Researcher: The target is a DUF1090 domain-containing protein from unclassified Betaproteobacteria, and its site spans helices and a connecting loop. The binder is a nanobody.

Target sequence: MRAASWGLALALACLPASAMTPEGREFLEIARRLEPVHCDKRKLRREIALAEAERRHDAAQAARARFDALGRKPETARLEARLAQLERRISDGKGGVRDPEDLEAISLQQRQAFYRCE

Starting nanobody: QVQLVESGGGMVQPGGSLRLSCAASGFTFSDYAMSWVRRAPGKGPEWVSTISSSDGSTSYAESVEGRFTISRDNAKNTLYLQMNSLKPEDTALYYCAKLSISPDRIFIFYWGQGTQVTVSS

Structure prediction before any mutation:
């Protein structure tokens, strides 16, 4: 099995949304707006994993509560729901984002967001 | 353990036909949309066709619409591409492709080794 490497080479040139469908552009915009929340959740996941590995159960429970609180904010919840809907449409082949170059461009932006998270 | 094995390529004269197959394993085939993607010499990947998992609806690149037909047999875990009225510009390495999303929302595009289609006069 091999993960396709097409995106890294092609996506370096394919940043503008002009070739992307409206649903693909919406995906990118929502993902960008959620980037700080997803970064905070990633940090909390690491904190939970460390606390569990060290058997600090109260610390793990407190970090889980903070993780869950991030998701309960109404604007965040709406954006996450819409993003999930777009993901399902893309995965089902019914969304407008089917071109390998567009899918790889989306993945590159998500990897870049991942690396911006300190 | 996702595996995709393409077959059925070959050399054919313009106007001819070929039928490509893709044997899939290592995942629940019926749950995923499947695509054909091709790479012509010296060019990047080009989407050819997709068949939906939910209702079997199909879509095609404009360059192949009316000539190519994608289909799937979920009982046999097999994807097909019937190619008719082949042209020299259809010459390419054809890949069967599955899109997955990791838990971290990174799209992973799985593909096999490809099967070569060569159309020459």
């Amino acid at each position: 099995m091999r993960a396709a490497s097409w995106g890294l080479a092609l996506a370096l040139a394919c940043l503008p949304a002009s070739a992307m469908t409206p649903e693909g552009r919406e995906f990118l915009e929502i993902a960008r707006r959620l980037e700080p929340v997803h970064c905070d959740k990633r940090k909390l996941r690491r904190e939970i994993a460390l606390a569990e590995a060290e058997r600090r159960h109260d610390a793990a429970q407190a970090a889980r509560a903070r993780f869950d609180a991030l998701g309960r904010k109404p604007e965040t919840a709406r954006l996450e729901a819409r993003l999930a809907q777009l993901e399902r449409r893309i995965s089902d082949g019914k969304g407008g984002v089917r071109d390998p170059e567009d899918l790889e461009a989306i993945s590159l932006q998500q990897r870049q967001a991942f690396y911006r998270c300190e | 353990q996702v595996q995709l094995v393409e077959s059925g390529g070959g050399m054919v004269q313009p106007g001819g036909s070929l039928r490509l197959s893709c044997a899939a394993s290592g995942f629940t085939f019926s749950d995923y949309a499947m695509s054909w993607v091709r790479r012509a010499p010296g060019k990047g990947p080009e989407w050819v066709s997709t068949i939906s998992s939910s209702d079997g609806s199909t879509s095609y690149a404009e360059s192949v619409e009316g000539r190519f037909t994608i289909s799937r047999d979920n009982a046999k875990n097999t994807l097909y591409l019937q190619m008719n009225s082949l042209k020299p510009e259809d010459t390419a390495l054809y890949y069967c492709a599955k899109l997955s999303i990791s838990p971290d929302r990174i799209f992973i595009f799985y593909w096999g080794q490809g099967t070569q289609v060569t159309v020459s006069s």

How do they meet?

Modeller: The nanobody's CDR2 lies against the target's D92 and the loop containing G93, K94 and R98, while CDR3 reaches across the helices. Numbering is sequential along each chain and follows no antibody scheme. All structures and outcomes here are computed predictions, untested by experiment.

Researcher: Call the best design so far the template. What does F107E do?

Modeller: In CDR3, F107 rests against target F27, I90 and I106, and its backbone hydrogen-bonds to target S107. The mutant comes out behind in the prediction, with no reliable placement on the target. Burying a charge among those nonpolar side chains is probably costly.

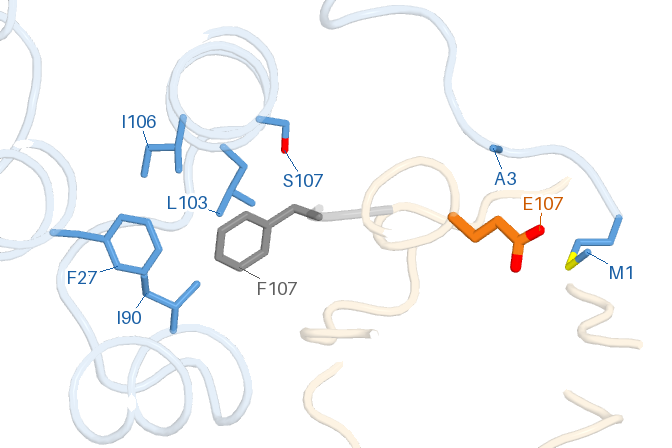
F107E is overlaid on the template's pose near target F27, I90 and I106, with the old side chain gray, the new one orange and target residues blue. The close-ups each come from a single predicted structure, whose polar contacts are dashed; the discussion ignores those that don't recur across predictions.

Researcher: And R105N, in the same loop?

Modeller: R105 forms salt bridges with target E80 and E87 and also touches L83 and Q110. Asparagine falls behind, and the pose becomes uncertain. Short and neutral, it presumably cannot replace arginine's pairing with the acidic patch.

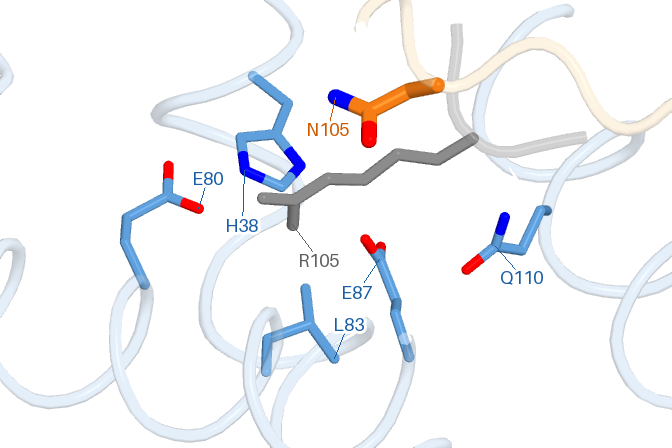
R105N is overlaid on the template's pose beside target E80, L83, E87 and Q110.

Researcher: What about T50I in CDR2?

Modeller: T50 lies against G93 in the target's loop. The prediction puts this mutant behind and settles on no clear arrangement. With the target backbone so close, there may be little room for a larger, wholly nonpolar side chain.

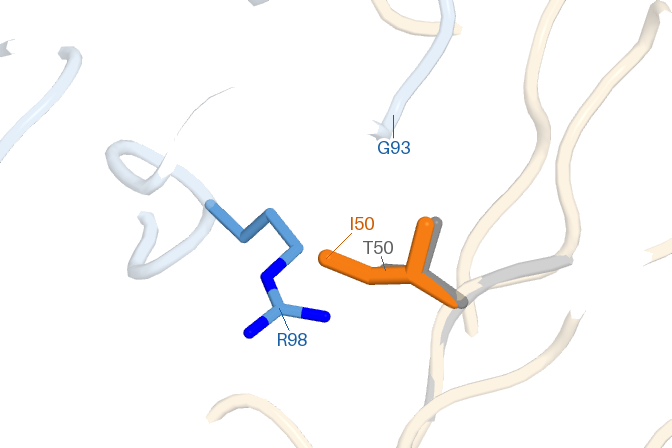
T50I is overlaid on the template's pose with target G93 and R98.

Researcher: Suppose S54Y and L99F come together?

Modeller: S54 in CDR2 hydrogen-bonds to target D92 through backbone and side chain, and L99 in CDR3 touches target L103. The pair comes out behind, without a dependable pose. Either new ring could crowd the interface, but their effects cannot be separated.

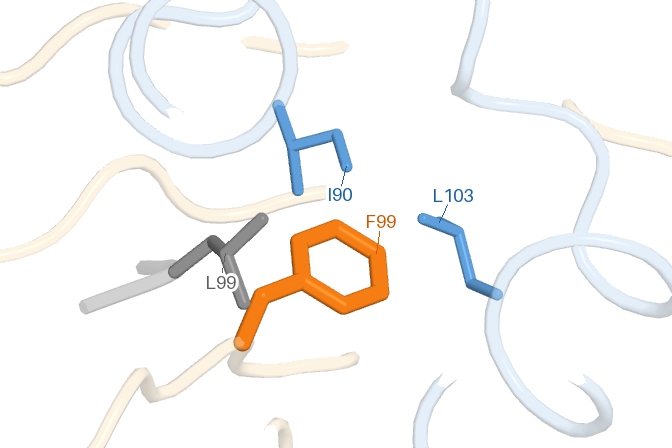
L99F is shown with target I90 and L103.

Researcher: How does the nanobody's I106W fare?

Modeller: This CDR3 isoleucine touches target R111. Tryptophan comes out ahead in the prediction, so I106W enters the template. It spreads over target S107, Q110, R111 and F114, and covering more of that helix probably explains the gain. Meanwhile, nanobody F109 loses its backbone hydrogen bond to target A4, and framework W111 also loses touch with A4.

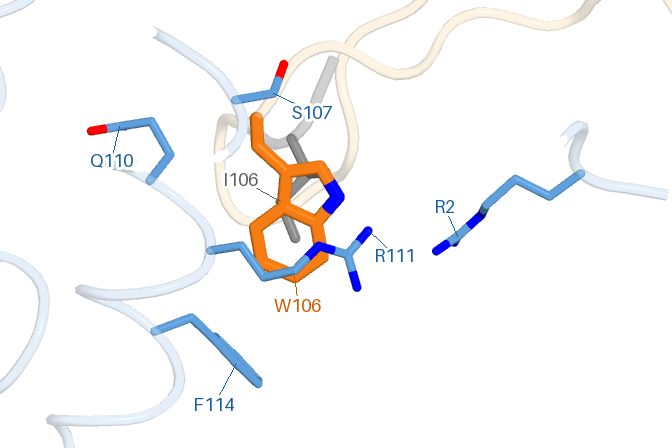
I106W is shown with target S107, Q110, R111 and F114.

Researcher: What happens with F107G?

Modeller: In this template, F107 contacts target F27, I90, L103 and I106, with its backbone still bonded to S107. Glycine lands far behind, and the nanobody has no trustworthy position. Removing the side chain likely leaves the hydrophobic patch uncovered and loosens CDR3.

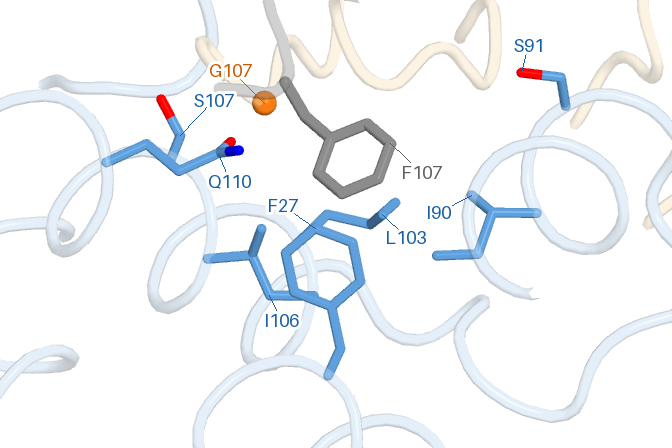
F107G is shown among target F27, I90, L103, I106 and S107.

Researcher: And F109N?

Modeller: F109, late in CDR3, leans on target P100 and L103. This mutant comes out behind, its docking unresolved. A polar amide seems a poor partner for proline and leucine, whose side chains offer it no hydrogen bonds.

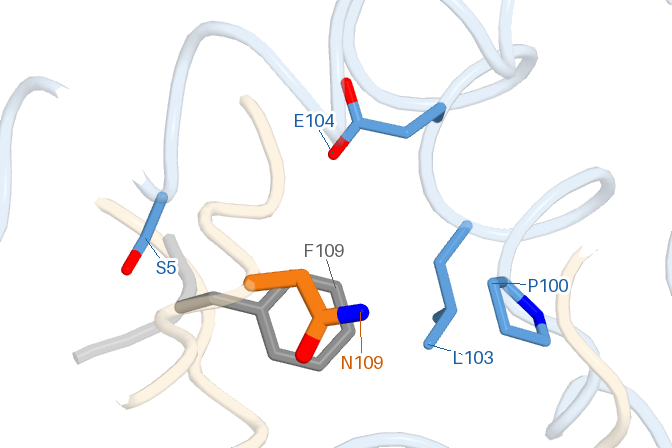
F109N is shown near target P100, L103 and E104.

Researcher: What does W106P do?

Modeller: W106 covers target S107, Q110, R111 and F114. With proline the design drops behind, and no firm pose emerges. The likely cost is the lost aromatic surface, though proline may also bend the backbone unfavorably here.

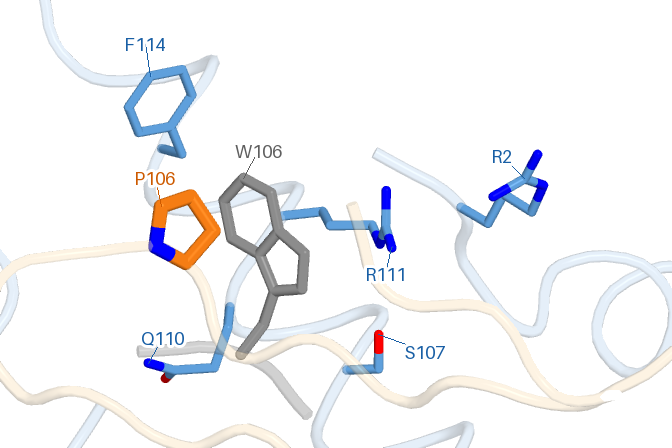
W106P is shown beside target S107, Q110, R111 and F114.

Researcher: Back in CDR2, what about S59N?

Modeller: S59 hydrogen-bonds to target R98. The mutant comes out about level, so the template keeps serine. Asparagine only grazes target G93 and R98, while nanobody S52 gains contact with target K94. The serine's bond may contribute little, or the new contact may offset its loss.

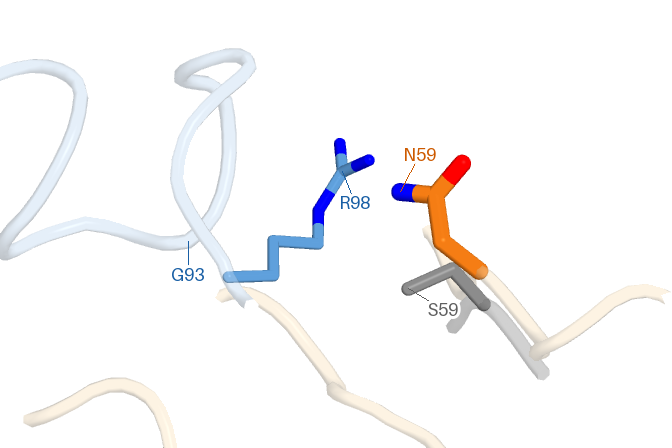
S59N is shown with target G93 and R98.

Researcher: And F107R together with Y110F?

Modeller: F107 sits on the target's F27, I90, L103 and I106 and bonds to S107, whereas Y110 in CDR3 has no consistent partner. The prediction places the pair far behind, with no convincing pose. A charge on the hydrophobic patch is a plausible cause, although this mutant cannot clear Y110F.

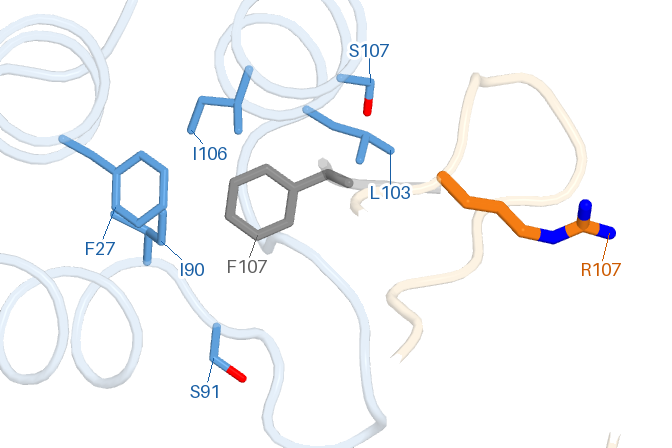
F107R is shown among target F27, I90, L103 and I106.

Researcher: What about A33G with F107P?

Modeller: A33 in CDR1 touches target D92, and F107 occupies that same hydrophobic patch. This mutant comes out far ahead, and both edits join the template. G33 makes a backbone-to-backbone hydrogen bond with target S91. P107 nestles against target L103, I106 and S107, keeping the backbone bond to S107.

Elsewhere, nanobody Y32, T50 and S52 pick up contacts with target S91, G93 and K94, respectively. Hydrogen bonds disappear between nanobody S52 and target D92, and between the nanobody's R105 backbone and target Q110. Glycine may allow a closer approach, while proline may stiffen CDR3 and still offer a nonpolar surface. Neither edit can take the credit alone.

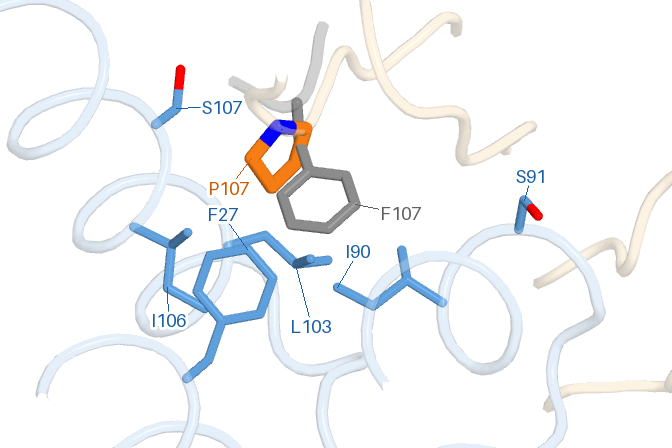
F107P is shown with target F27, I90, L103, I106 and S107.

Researcher: How does F109M compare with that template?

Modeller: F109 contacts target P100 and L103. Methionine moves the design ahead in the prediction and is carried forward. It touches just P100, which framework W111 now reaches too, while nanobody Y32 loses contact with target S91. Given the asparagine result, the position seems to need nonpolar character, and a flexible chain may fit more easily than a ring.

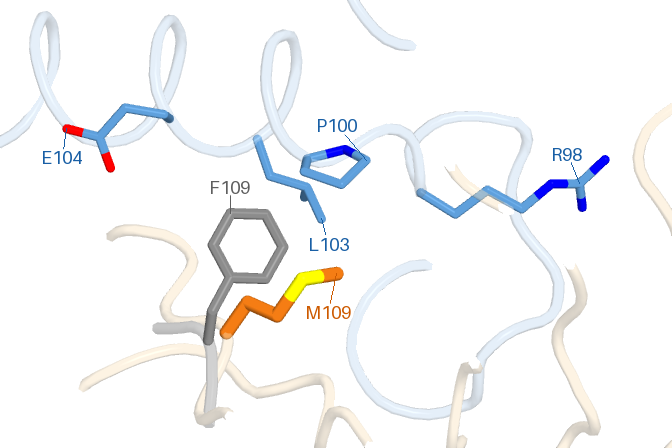
F109M is shown near target P100 and L103.

Researcher: What does S53A change?

Modeller: S53 in CDR2 hydrogen-bonds to target D92 through both backbone and hydroxyl. The outcome is essentially a tie, and serine stays. Alanine holds D92 through backbone hydrogen bonds and packing, and nanobody S52 gains contact with it too. That suggests the backbone does much of the work here.

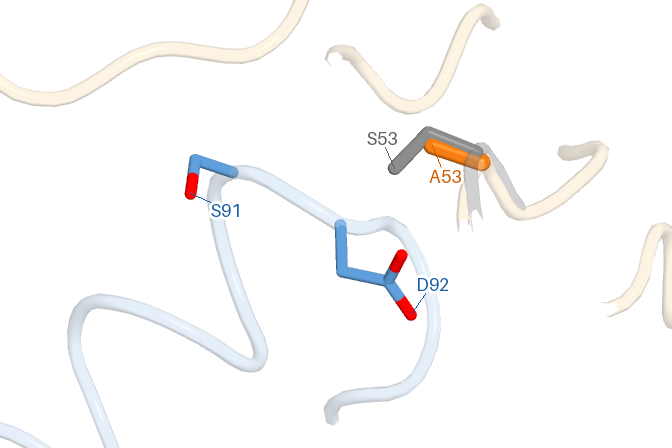
S53A is shown with target S91 and D92.

Researcher: And P107R?

Modeller: P107 fits against target L103, I106 and S107, with a backbone bond to the serine. Arginine comes out far behind, leaving the binding mode undefined. This time it is the only edit, which supports the idea that a long, charged side chain suits this patch poorly.

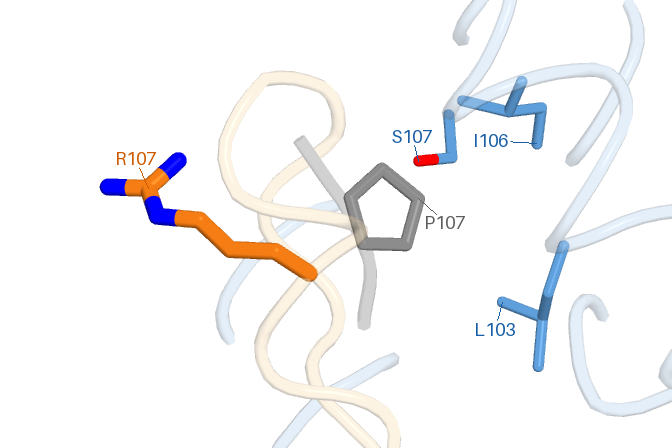
P107R is overlaid on the template's pose beside target L103, I106 and S107.

Researcher: What does S59N do on the present template?

Modeller: S59 still hydrogen-bonds to target R98. Again the prediction is about even, and the template is unchanged. Asparagine rests against R98 without that bond, so either small polar residue appears acceptable.

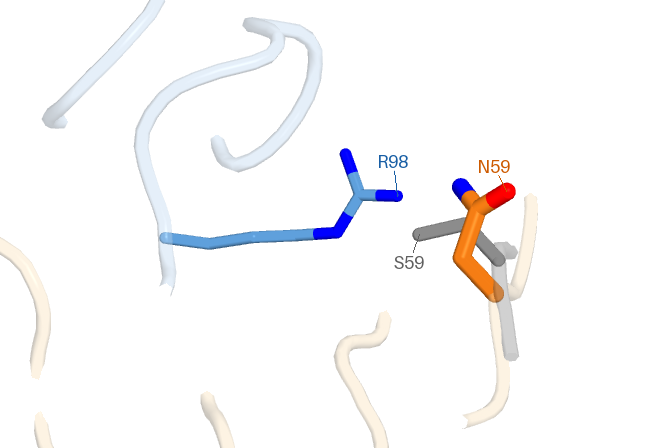
S59N is shown beside target R98.

Researcher: How about S54W?

Modeller: S54 now only brushes target D92 and K94. Tryptophan puts the design far behind, with no well-defined complex. The CDR2 turn probably lacks room for a large ring, which would also fit the earlier mutant containing S54Y. Light contact need not mean spare space.

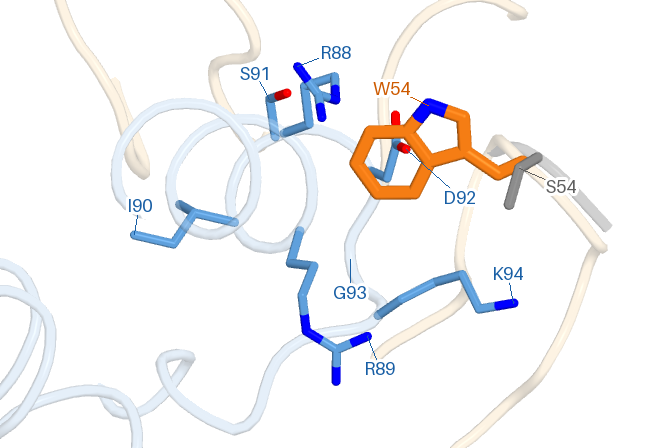
S54W is overlaid on the template's pose along target residues R88 to K94.

Researcher: And T50L with I101Y?

Modeller: T50 touches target G93, and I101 in CDR3 lies against target E87 and I90. Together the edits come out far behind, so neither is kept. Leucine still meets G93, and tyrosine retains E87 and I90 while adding target F27, so the contacts do not explain the result. Crowding at position 50 would agree with T50I, but either edit could be responsible.

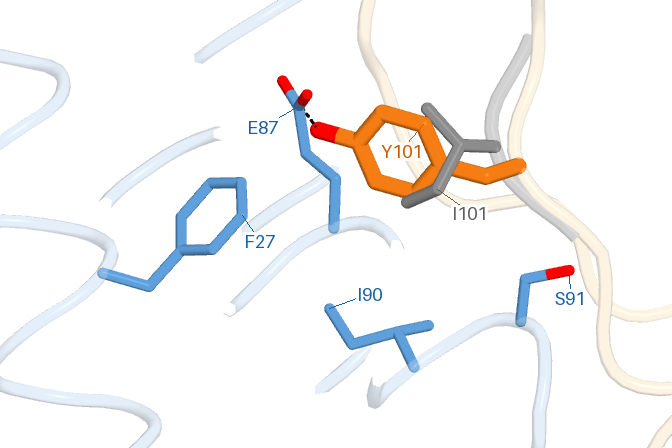
I101Y is shown with target F27, E87, I90 and S91.

Researcher: Which design is best overall?

Modeller: The one carrying A33G, I106W, F107P and F109M. It comes out far ahead of the start, with a confidently predicted interface.

Its sequence is: QVQLVESGGGMVQPGGSLRLSCAASGFTFSDYGMSWVRRAPGKGPEWVSTISSSDGSTSYAESVEGRFTISRDNAKNTLYLQMNSLKPEDTALYYCAKLSISPDRWPIMYWGQGTQVTVSS

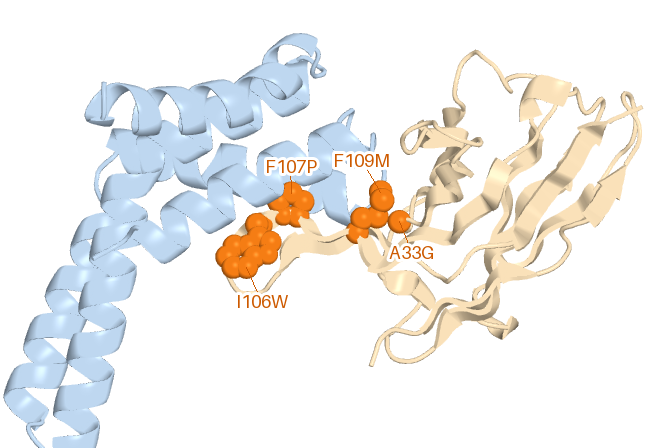
The whole final complex shows the target in pale blue and the nanobody in pale orange, with side chains that differ from the start as orange spheres.

Researcher: So what does this target want from a binder?

Modeller: The predictions favor a CDR3 that matches the helices patch by patch. That means arginine at 105 for target E80 and E87, a broad aromatic at 106 for the surface around target R111 and F114, and a nonpolar residue at 107 for target L103 and I106. Proline serves best there in combination with glycine at 33, whose backbone bonds to target S91. At 109, flexible, hydrophobic methionine is favored, joining the framework around target P100.

In CDR2, they favor keeping side chains small: T50 against target G93, the backbone of 53 bonded to target D92, and D55, which no edit probes, paired with target K94. Alanine at 53 and asparagine at 59 are tolerated. The predictions argue against charge or glycine at 107, proline at 106, asparagine at 105 or 109, and added bulk at 50 or 54.